Side-chain swaps in a minibinder against RsmD

The target is the bacterial 16S rRNA (guanine(966)-N(2))-methyltransferase RsmD: MRITGGQARGRALASFKGLNIRPTPDQVREALFNILGQNLGGKSVLDLFAGTGAMGLEALSRGARRVVFVDSAFKAISIIKKNIETCGLRERTLVLRKDLRKGLPSLDLMGGIPFDLVFIDPPYRSGILPIVMAKLVEKEILAPNAIVVAETHRKEQFDKTFGNLNLIDVRAYGDTKIHFYCAET

The starting design is an 89-residue minibinder: DDDDVLNEEDLAAADELMDDFYEQFKEEHKDEGLSEKELVKRAEESLRRQAEQRRREKPFEDMSKEDKKSLLIMEGAVENLEFIYKMLQ

Co-folded model of the target and the binder:
């Protein structure tokens, strides 16, 4: 698993040891960032269910202003910290542990700046994604025209709107769908 | 809602708790001829029992903010020991 573009391109990322969980392939992540744009300069990024941190770190490598990583698993936190060091991007990161089934951290705890880009990759068939989408809208965490990128199982049905978030694109990769939402200003 | 958020300082406290607990556990059991792998496993089990006892004594939602954080940090130290045990394969 490697960073595919930007300042940290080619850096090898640590992953979950001894687990049968497959991370998003490098080629899929590269395709997603081609859709999002090659230069993410100035953007504030939130990586929910961050896992290894690959999505957030890719964004930083491509010029994002900052990333907040959130996961409930301490092993994910350890891997995220290691990968941040490998990429040399520590100064623009914040790492939080939170059980996202119980809500989001307040914007103040996440650095006080609304997010332009949000990645959400919850466990498959957990029922969590609609809850998190609703909380993003309710808590005024999103900047104007923010993009929310949600990873789901191919067979899951999703609403075209969540409050002011409107579905603008869907891409399928094997058993995974990636939904892109945009926040209406 | 923010009562169960652990920031970088709290996460470092979990690492420190793990290190301190393990070093004390290792000293207390130094004469038992245990391998490092066995010591880590037993330390993890000992700390886990303490965390489980705290959860049995009081519902998490009824704990003070300070007690909730302290318990989550202890549980983080348990998870860190479990991770180290797996690394010793």
């Amino acid at each position: 698993m490697r960073i595919t573009g930007g300042q940290a391109r080619g850096r090898a990322l640590a992953s979950f040891k001894g687990l049968n969980i497959r991370p998003t392939p490098d080629q899929v992540r590269e395709a997603l960032f081609n859709i999002l744009g090659q230069n993410l300069g100035g953007k504030s990024v939130l990586d929910l269910f961050a896992g290894t941190g690959a999505m957030g770190l890719e964004a930083l490598s491509r010029g994002a202003r900052r990333v907040v990583f959130v996961d409930s698993a301490f092993k994910a936190i350890s891997i995220i910290k290691k990968n941040i060091e490998t990429c040399g991007l520590r100064e623009r990161t914040l790492v939080l542990r939170k059980d996202l089934r119980k809500g989001l951290p307040s914007l103040d705890l996440m650095g006080g700046i609304p997010f332009d880009l949000v990645f959400i990759d919850p466990p498959y068939r957990s029922g969590i994604l609609p809850i998190v989408m609703a909380k993003l809208v309710e808590k005024e965490i999103l900047a104007p025209n923010a993009i929310v990128v949600a990873e789901t199982h191919r067979k899951e049905q999703f609403d075209k709107t969540f409050g002011n978030l409107n579905l603008i694109d869907v891409r399928a990769y094997g058993d995974t769908k990636i939904h892109f939402y945009c926040a209406e200003t | 809602d923010d009562d169960d958020v652990l920031n970088e300082e709290d996460l470092a406290a979990a690492d420190e708790l793990m290190d301190d607990f393990y070093e004390q556990f290792k000293e207390e059991h130094k004469d038992e001829g245990l391998s490092e792998k066995e010591l880590v496993k037993r330390a993890e089990e000992s700390l886990r029992r303490q965390a489980e006892q705290r959860r049995r004594e009081k519902p998490f939602e009824d704990m003070s903010k300070e007690d909730k954080k302290s318990l989550l940090i202890m549980e983080g130290a348990v998870e860190n020991l479990e991770f180290i045990y797996k690394m010793l394969q």

The site on the target spans a helix carrying F74, K75 and I77, a strand from V95 to K98, and a patch around P105, S106 and L109. The binder's acidic N-terminal loop lies along the strand and the patch, while its helices 1 and 3 meet the target helix. All structures and outcomes here are computed, so each verdict reflects a prediction about the interface and not a measured affinity. Each candidate is built on, and compared with, the best design so far, called the incumbent. Swaps are always in the binder.

Candidate 1. L6→K changes an N-terminal loop residue that rests against target F74 and R97 and shares a backbone-to-backbone hydrogen bond with R97. The candidate ranks far lower, and no reliable bound arrangement emerges. A charged tip probably suits the nonpolar face of F74 poorly.

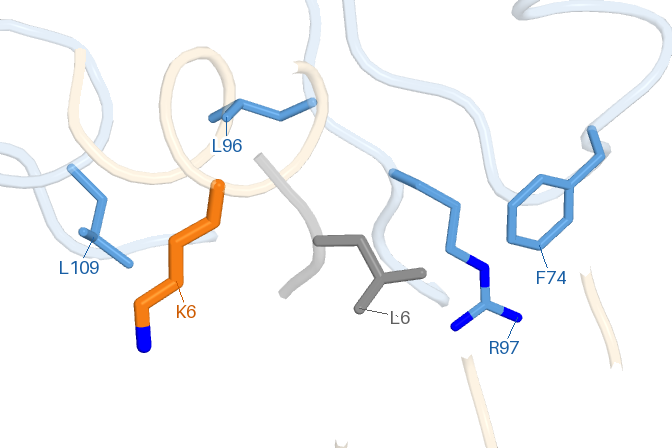
L6→K is overlaid on the earlier design's pose, with the old side chain gray, the new one orange and target F74, L96, R97 and L109 blue. Throughout, dashed lines are the polar contacts of just the one model drawn; the discussion ignores those that don't recur across predictions.

Candidate 2. L6→F offers the same target pair, F74 and R97, an aromatic ring. Predicted binding is sharply reduced, and the binder's placement becomes uncertain. Hydrophobicity alone seems insufficient, and the ring may be too bulky for the space leucine fills.

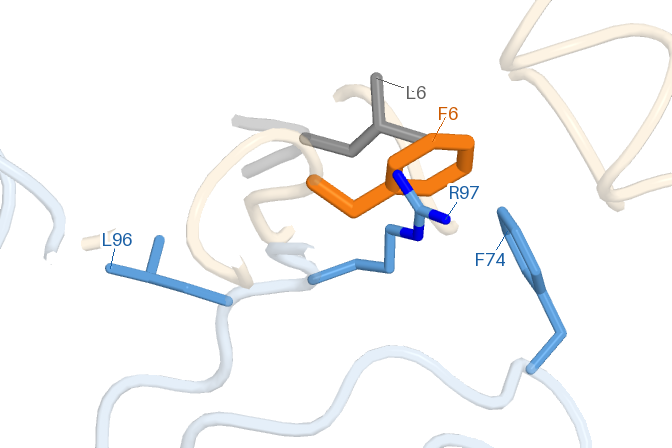
L6→F is overlaid on the earlier pose beside target F74, L96 and R97.

Candidate 3. L6→P puts a cyclic residue where the leucine backbone pairs with target R97. The calculation strongly disfavors it and gives no dependable complex. Proline lacks an amide hydrogen and restricts the backbone, either of which could upset that pairing.

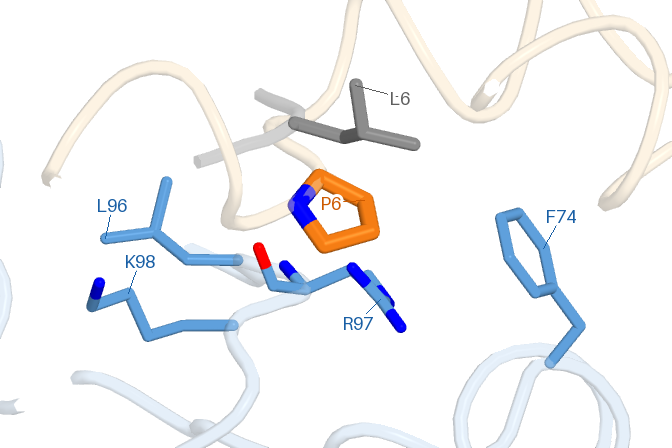
L6→P is overlaid on the earlier pose beside target F74, L96, R97 and K98.

Candidate 4. L6→I keeps the size and nonpolar character of the residue touching target F74 and R97, but moves its branch point toward the backbone. This is predicted to be highly deleterious. There is no trustworthy pose to inspect, though the result suggests that leucine's particular shape matters.

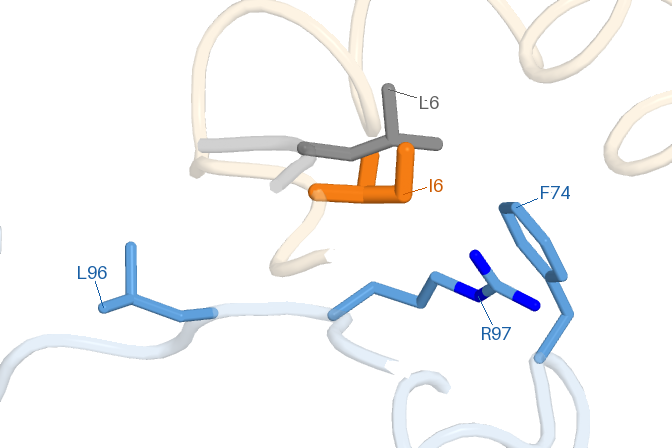
L6→I is overlaid on the earlier pose beside target F74, L96 and R97.

Candidate 5. D2→I comes with L11→Y. Binder D2 hydrogen-bonds to the backbone and side chain of target S106 and lies against L109, while L11, in helix 1, contacts target F74 and I77. The pair ranks far lower, with no well-defined binding mode. Isoleucine cannot reproduce aspartate's hydrogen bonds, and tyrosine may bury a hydroxyl without a partner, but either swap could be responsible.

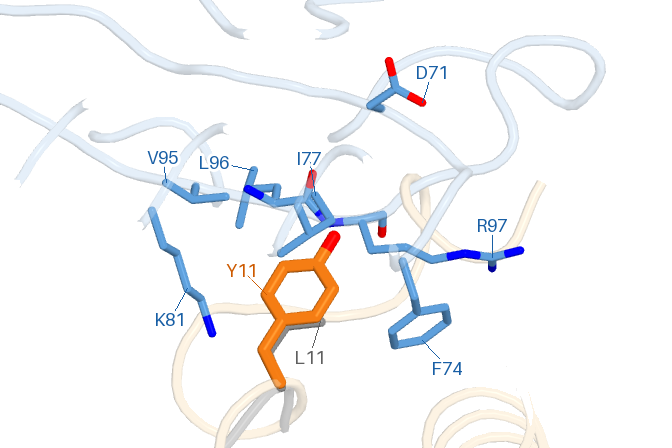
L11→Y is overlaid on the earlier pose among target residues including F74, I77, K81 and V95.

Candidate 6. L72→R alters a helix 3 residue that only grazes target F74 and R97. Predicted binding falls steeply, and the new contacts cannot be assigned. A positive charge near R97 may be repelled, or the leucine may help hold the binder's own fold together.

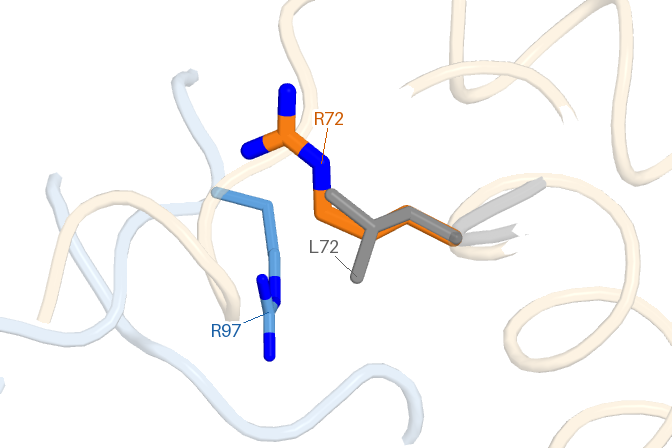
L72→R is overlaid on the earlier pose beside target R97.

Candidate 7. L11→F is paired with M87→E. The leucine touches target F74 and I77, whereas M87, in helix 3, has no lasting contact with the target. This candidate ranks far higher and becomes the incumbent, so both swaps carry forward. F11 keeps the old contacts and also reaches target V95, L96 and R97, while E87 makes no consistent contact. Binder E8 gives up its hydrogen bond and packing with target V95 and forms a salt bridge with target K81. The ring plausibly fills the space between the target's helix and strand, although neither swap is tested alone.

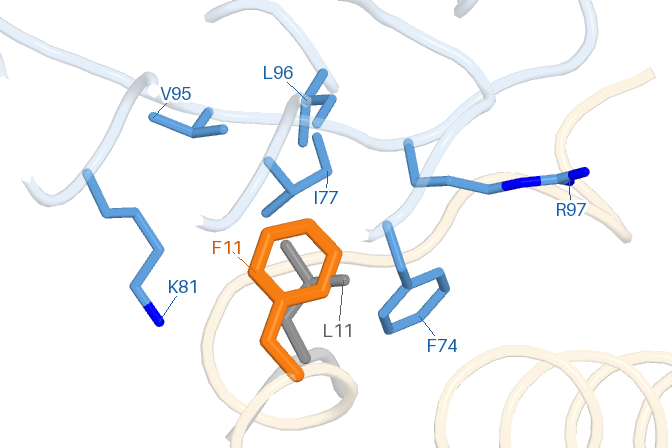
L11→F is shown with target F74, I77, K81, V95, L96 and R97.

Candidate 8. D2→L and N80→I make two polar positions hydrophobic. D2 holds target S106 through hydrogen bonds, and N80, in helix 3, brushes target F74 and S78. The combination is heavily disfavored, leaving the binder without a credible placement. Losing the S106 bonds is a reasonable explanation, but a cost from N80→I cannot be excluded.

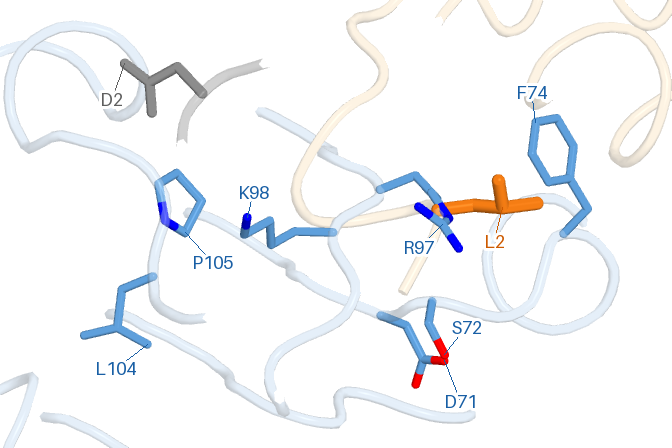
D2→L is overlaid on the earlier pose, with target residues including F74, R97, K98 and P105.

Candidate 9. D1→L accompanies G76→L. D1 makes a backbone hydrogen bond to target K98 and a salt bridge with target K139, and G76, in helix 3, lightly touches target F74. Predicted binding is greatly reduced, and the modelled complex is unreliable. The first swap removes a charge pairing and the second may crowd F74; their effects cannot be separated.

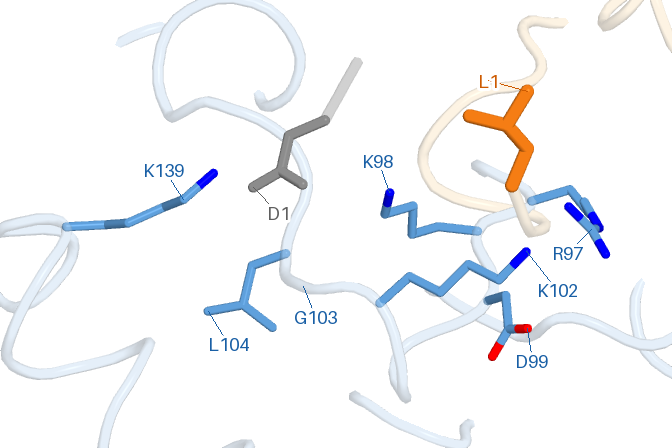
D1→L is overlaid on the earlier pose, with target residues including K98, K102 and K139.

Candidate 10. L6→D and G76→M change two neighbors of target F74: the leucine that presses against it and R97, and the glycine at its edge. The result ranks far below the incumbent, with no settled pose. Aspartate might seem a partner for R97, but it probably cannot replace leucine's nonpolar packing, and methionine may add crowding.

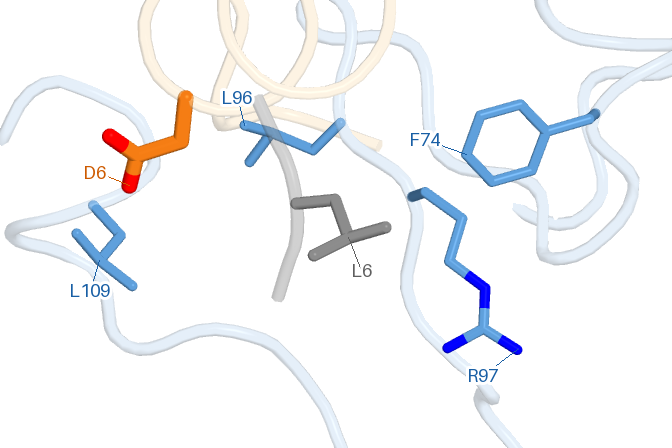
L6→D is overlaid on the earlier pose beside target F74, L96, R97 and L109.

Candidate 11. L6→I again replaces the leucine against target F74 and R97, now in a binder carrying F11 and E87. The calculation disfavors it by a wide margin. This time a pose is available, and isoleucine retains both packing partners and the backbone hydrogen bond to R97. The contacts therefore do not explain the drop, though branching near the backbone may subtly worsen the fit.

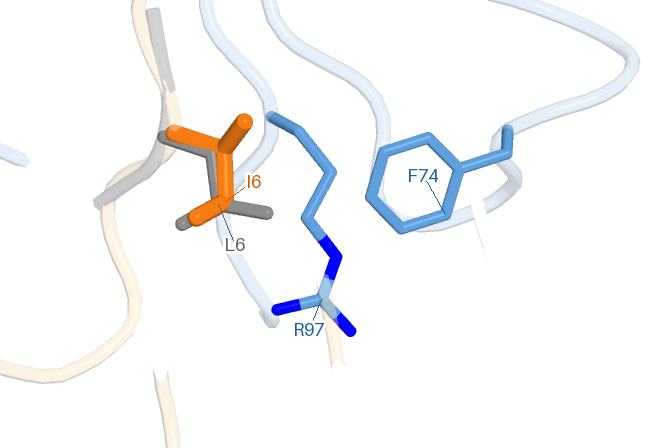
L6→I is shown with target F74 and R97.

Candidate 12. D31→G removes the side chain from a binder loop position that has no persistent target contact. The swap is predicted to be neutral and is not kept. Glycine does not engage the target either, which probably accounts for the lack of effect.

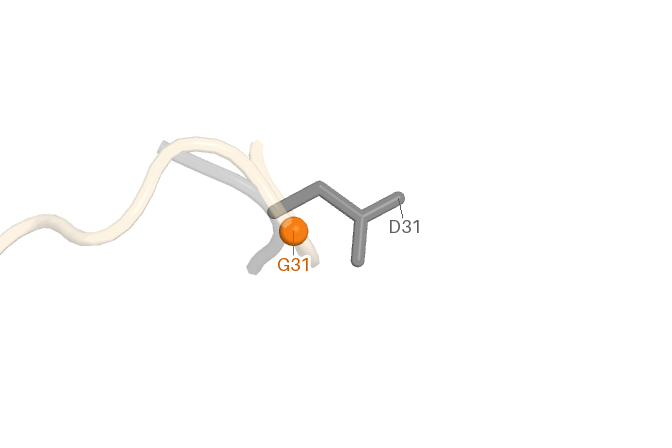
D31→G is shown with no target residue close enough to be drawn.

Candidate 13. D1→L is combined with V5→M. D1 interacts with target K98 and K139, and V5 nestles against target L96, P105 and L109. Together the swaps are predicted to be strongly deleterious, and no convincing docked structure results. Methionine may be too long for the valine's niche, but the loss of D1, shared with candidate 9, could also be enough.

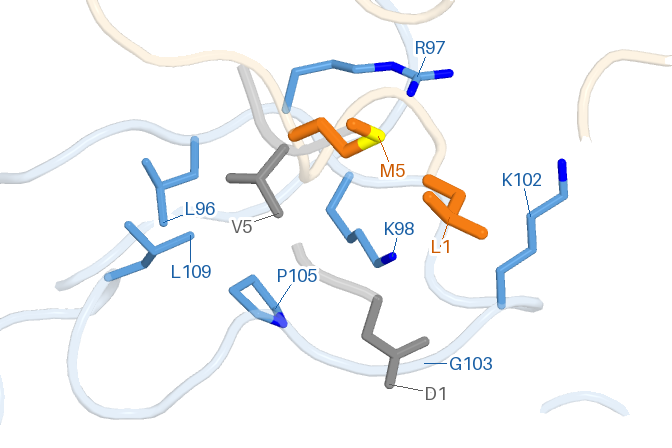
V5→M and D1→L are overlaid on the earlier pose, with target residues including L96, K98, P105 and L109.

Candidate 14. D2→Y changes only the aspartate that bonds to target S106 and leans on L109. It ranks far lower, and where the binder sits is unclear. This isolates position 2 as sensitive. A need for a small hydrogen-bond acceptor beside S106 would fit this result as well as those of candidates 5 and 8.

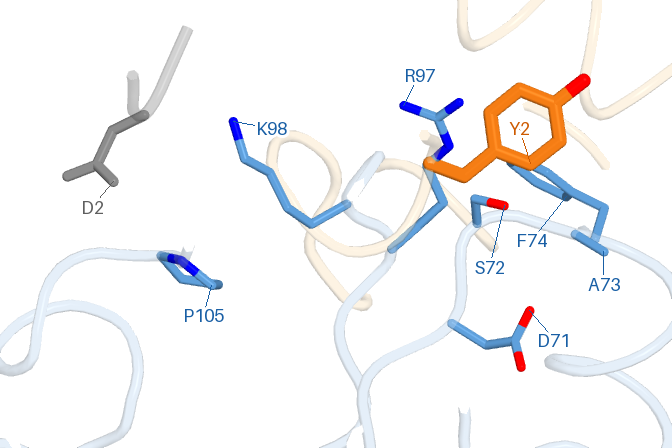
D2→Y is overlaid on the earlier pose, with target residues including F74, R97, K98 and P105.

Candidate 15. L6→S puts a small polar residue in place of the leucine contacting target F74 and R97. Predicted binding is much reduced, with no dependable geometry. Serine could in principle keep the backbone hydrogen bond, so the missing side-chain packing is the likelier cause.

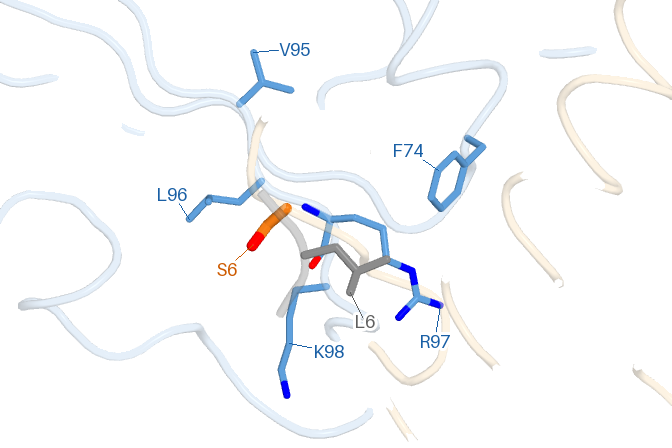
L6→S is overlaid on the earlier pose beside target F74, V95, L96, R97 and K98.

Candidate 16. F83→L trims a helix 3 residue that, in the incumbent, makes only glancing contact with target K75. Predicted binding is essentially unchanged, and F83 stays. Leucine does settle against K75, which suggests that either nonpolar side chain can serve beside the lysine's hydrocarbon stem.

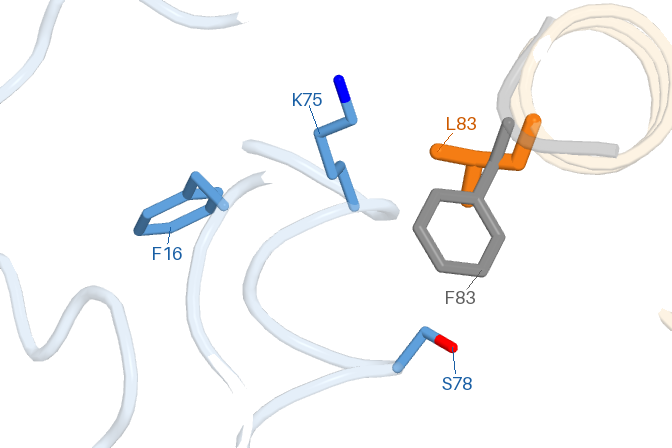
F83→L is shown with target F16, K75 and S78.

Candidate 17. K86→E reverses the charge of a helix 3 lysine lying close to the likewise positive K75 of the target. The swap is predicted to be beneficial, and this candidate becomes the incumbent. E86 forms a salt bridge with K75, so the gain most likely comes from turning a repulsion into an attraction.

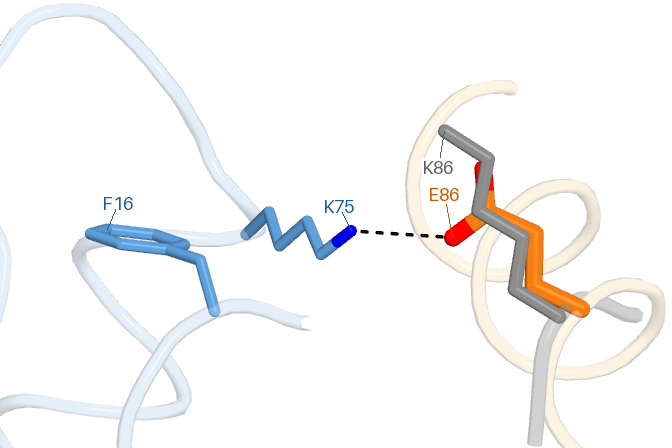
K86→E is shown with target F16 and K75.

Candidate 18. L6→I is made with E86 in place, where the leucine still contacts target F74 and R97. The candidate ranks lower, and L6 is retained. Isoleucine keeps the packing and backbone bond with R97 but loses F74, as does binder A14. Elsewhere, binder D4 gains a hydrogen bond to the backbone of target D99, and binder V5 gains contact with target K98. These apparently do not compensate for a poorer fit, although candidate 11 shows that isoleucine can be disfavored even while touching F74.

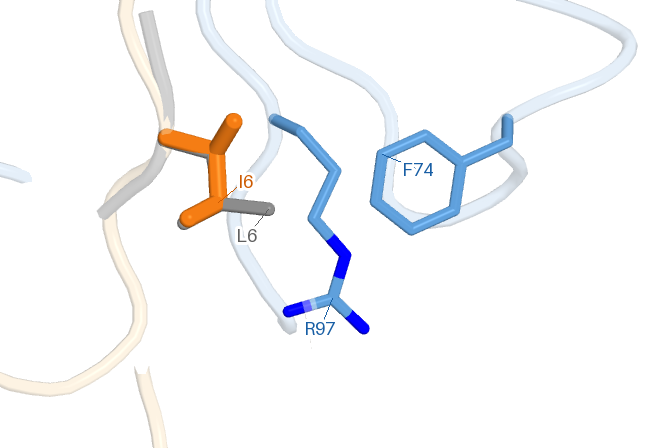
L6→I is shown beside target F74 and R97.

The best design overall is candidate 17, which carries L11→F, K86→E and M87→E and ranks far above the start, with a confidently predicted interface: DDDDVLNEEDFAAADELMDDFYEQFKEEHKDEGLSEKELVKRAEESLRRQAEQRRREKPFEDMSKEDKKSLLIMEGAVENLEFIYEELQ

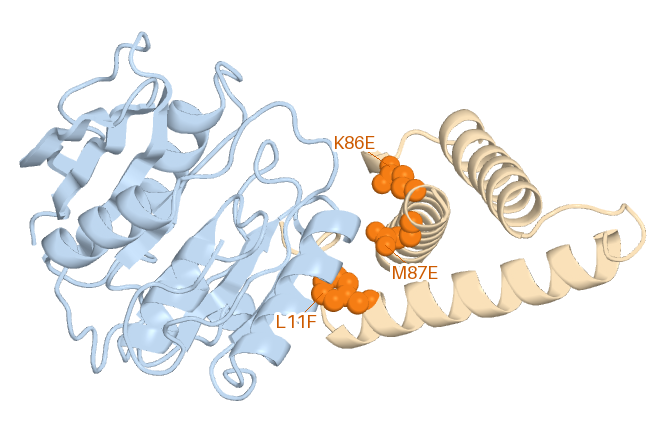
The whole final complex is shown with the target pale blue, the binder pale orange and the side chains changed by L11→F, K86→E and M87→E as orange spheres.

Against this target, the predictions favor a closely fitted nonpolar center around target F74 and the neighboring strand. Binder position 6 does best as leucine, lying against F74 and R97 with its backbone paired to R97. Phenylalanine at position 11 spans the target's helix and strand, with the caveat that its gain arrives together with M87→E. Binder A14 and E79 also contact F74, the latter through a hydrogen bond to its backbone as well, and binder V5 covers target L96, P105 and L109.

Around that center, the predictions favor acidic side chains. Binder D2 hydrogen-bonds to target S106, and binder D4, E8, E61 and E86 pair with target K98, K81, K102 and K75, respectively. Among these, single swaps support only D2 and E86.

The calculations argue against replacing L6, even with isoleucine, against large hydrophobic or aromatic residues at position 2, and against positive charge at position 72 or 86. Replacing D1 and enlarging G76 are also suspect, though both appear only in double swaps. Glycine at 31 and leucine at 83 are tolerated, but bring no predicted benefit.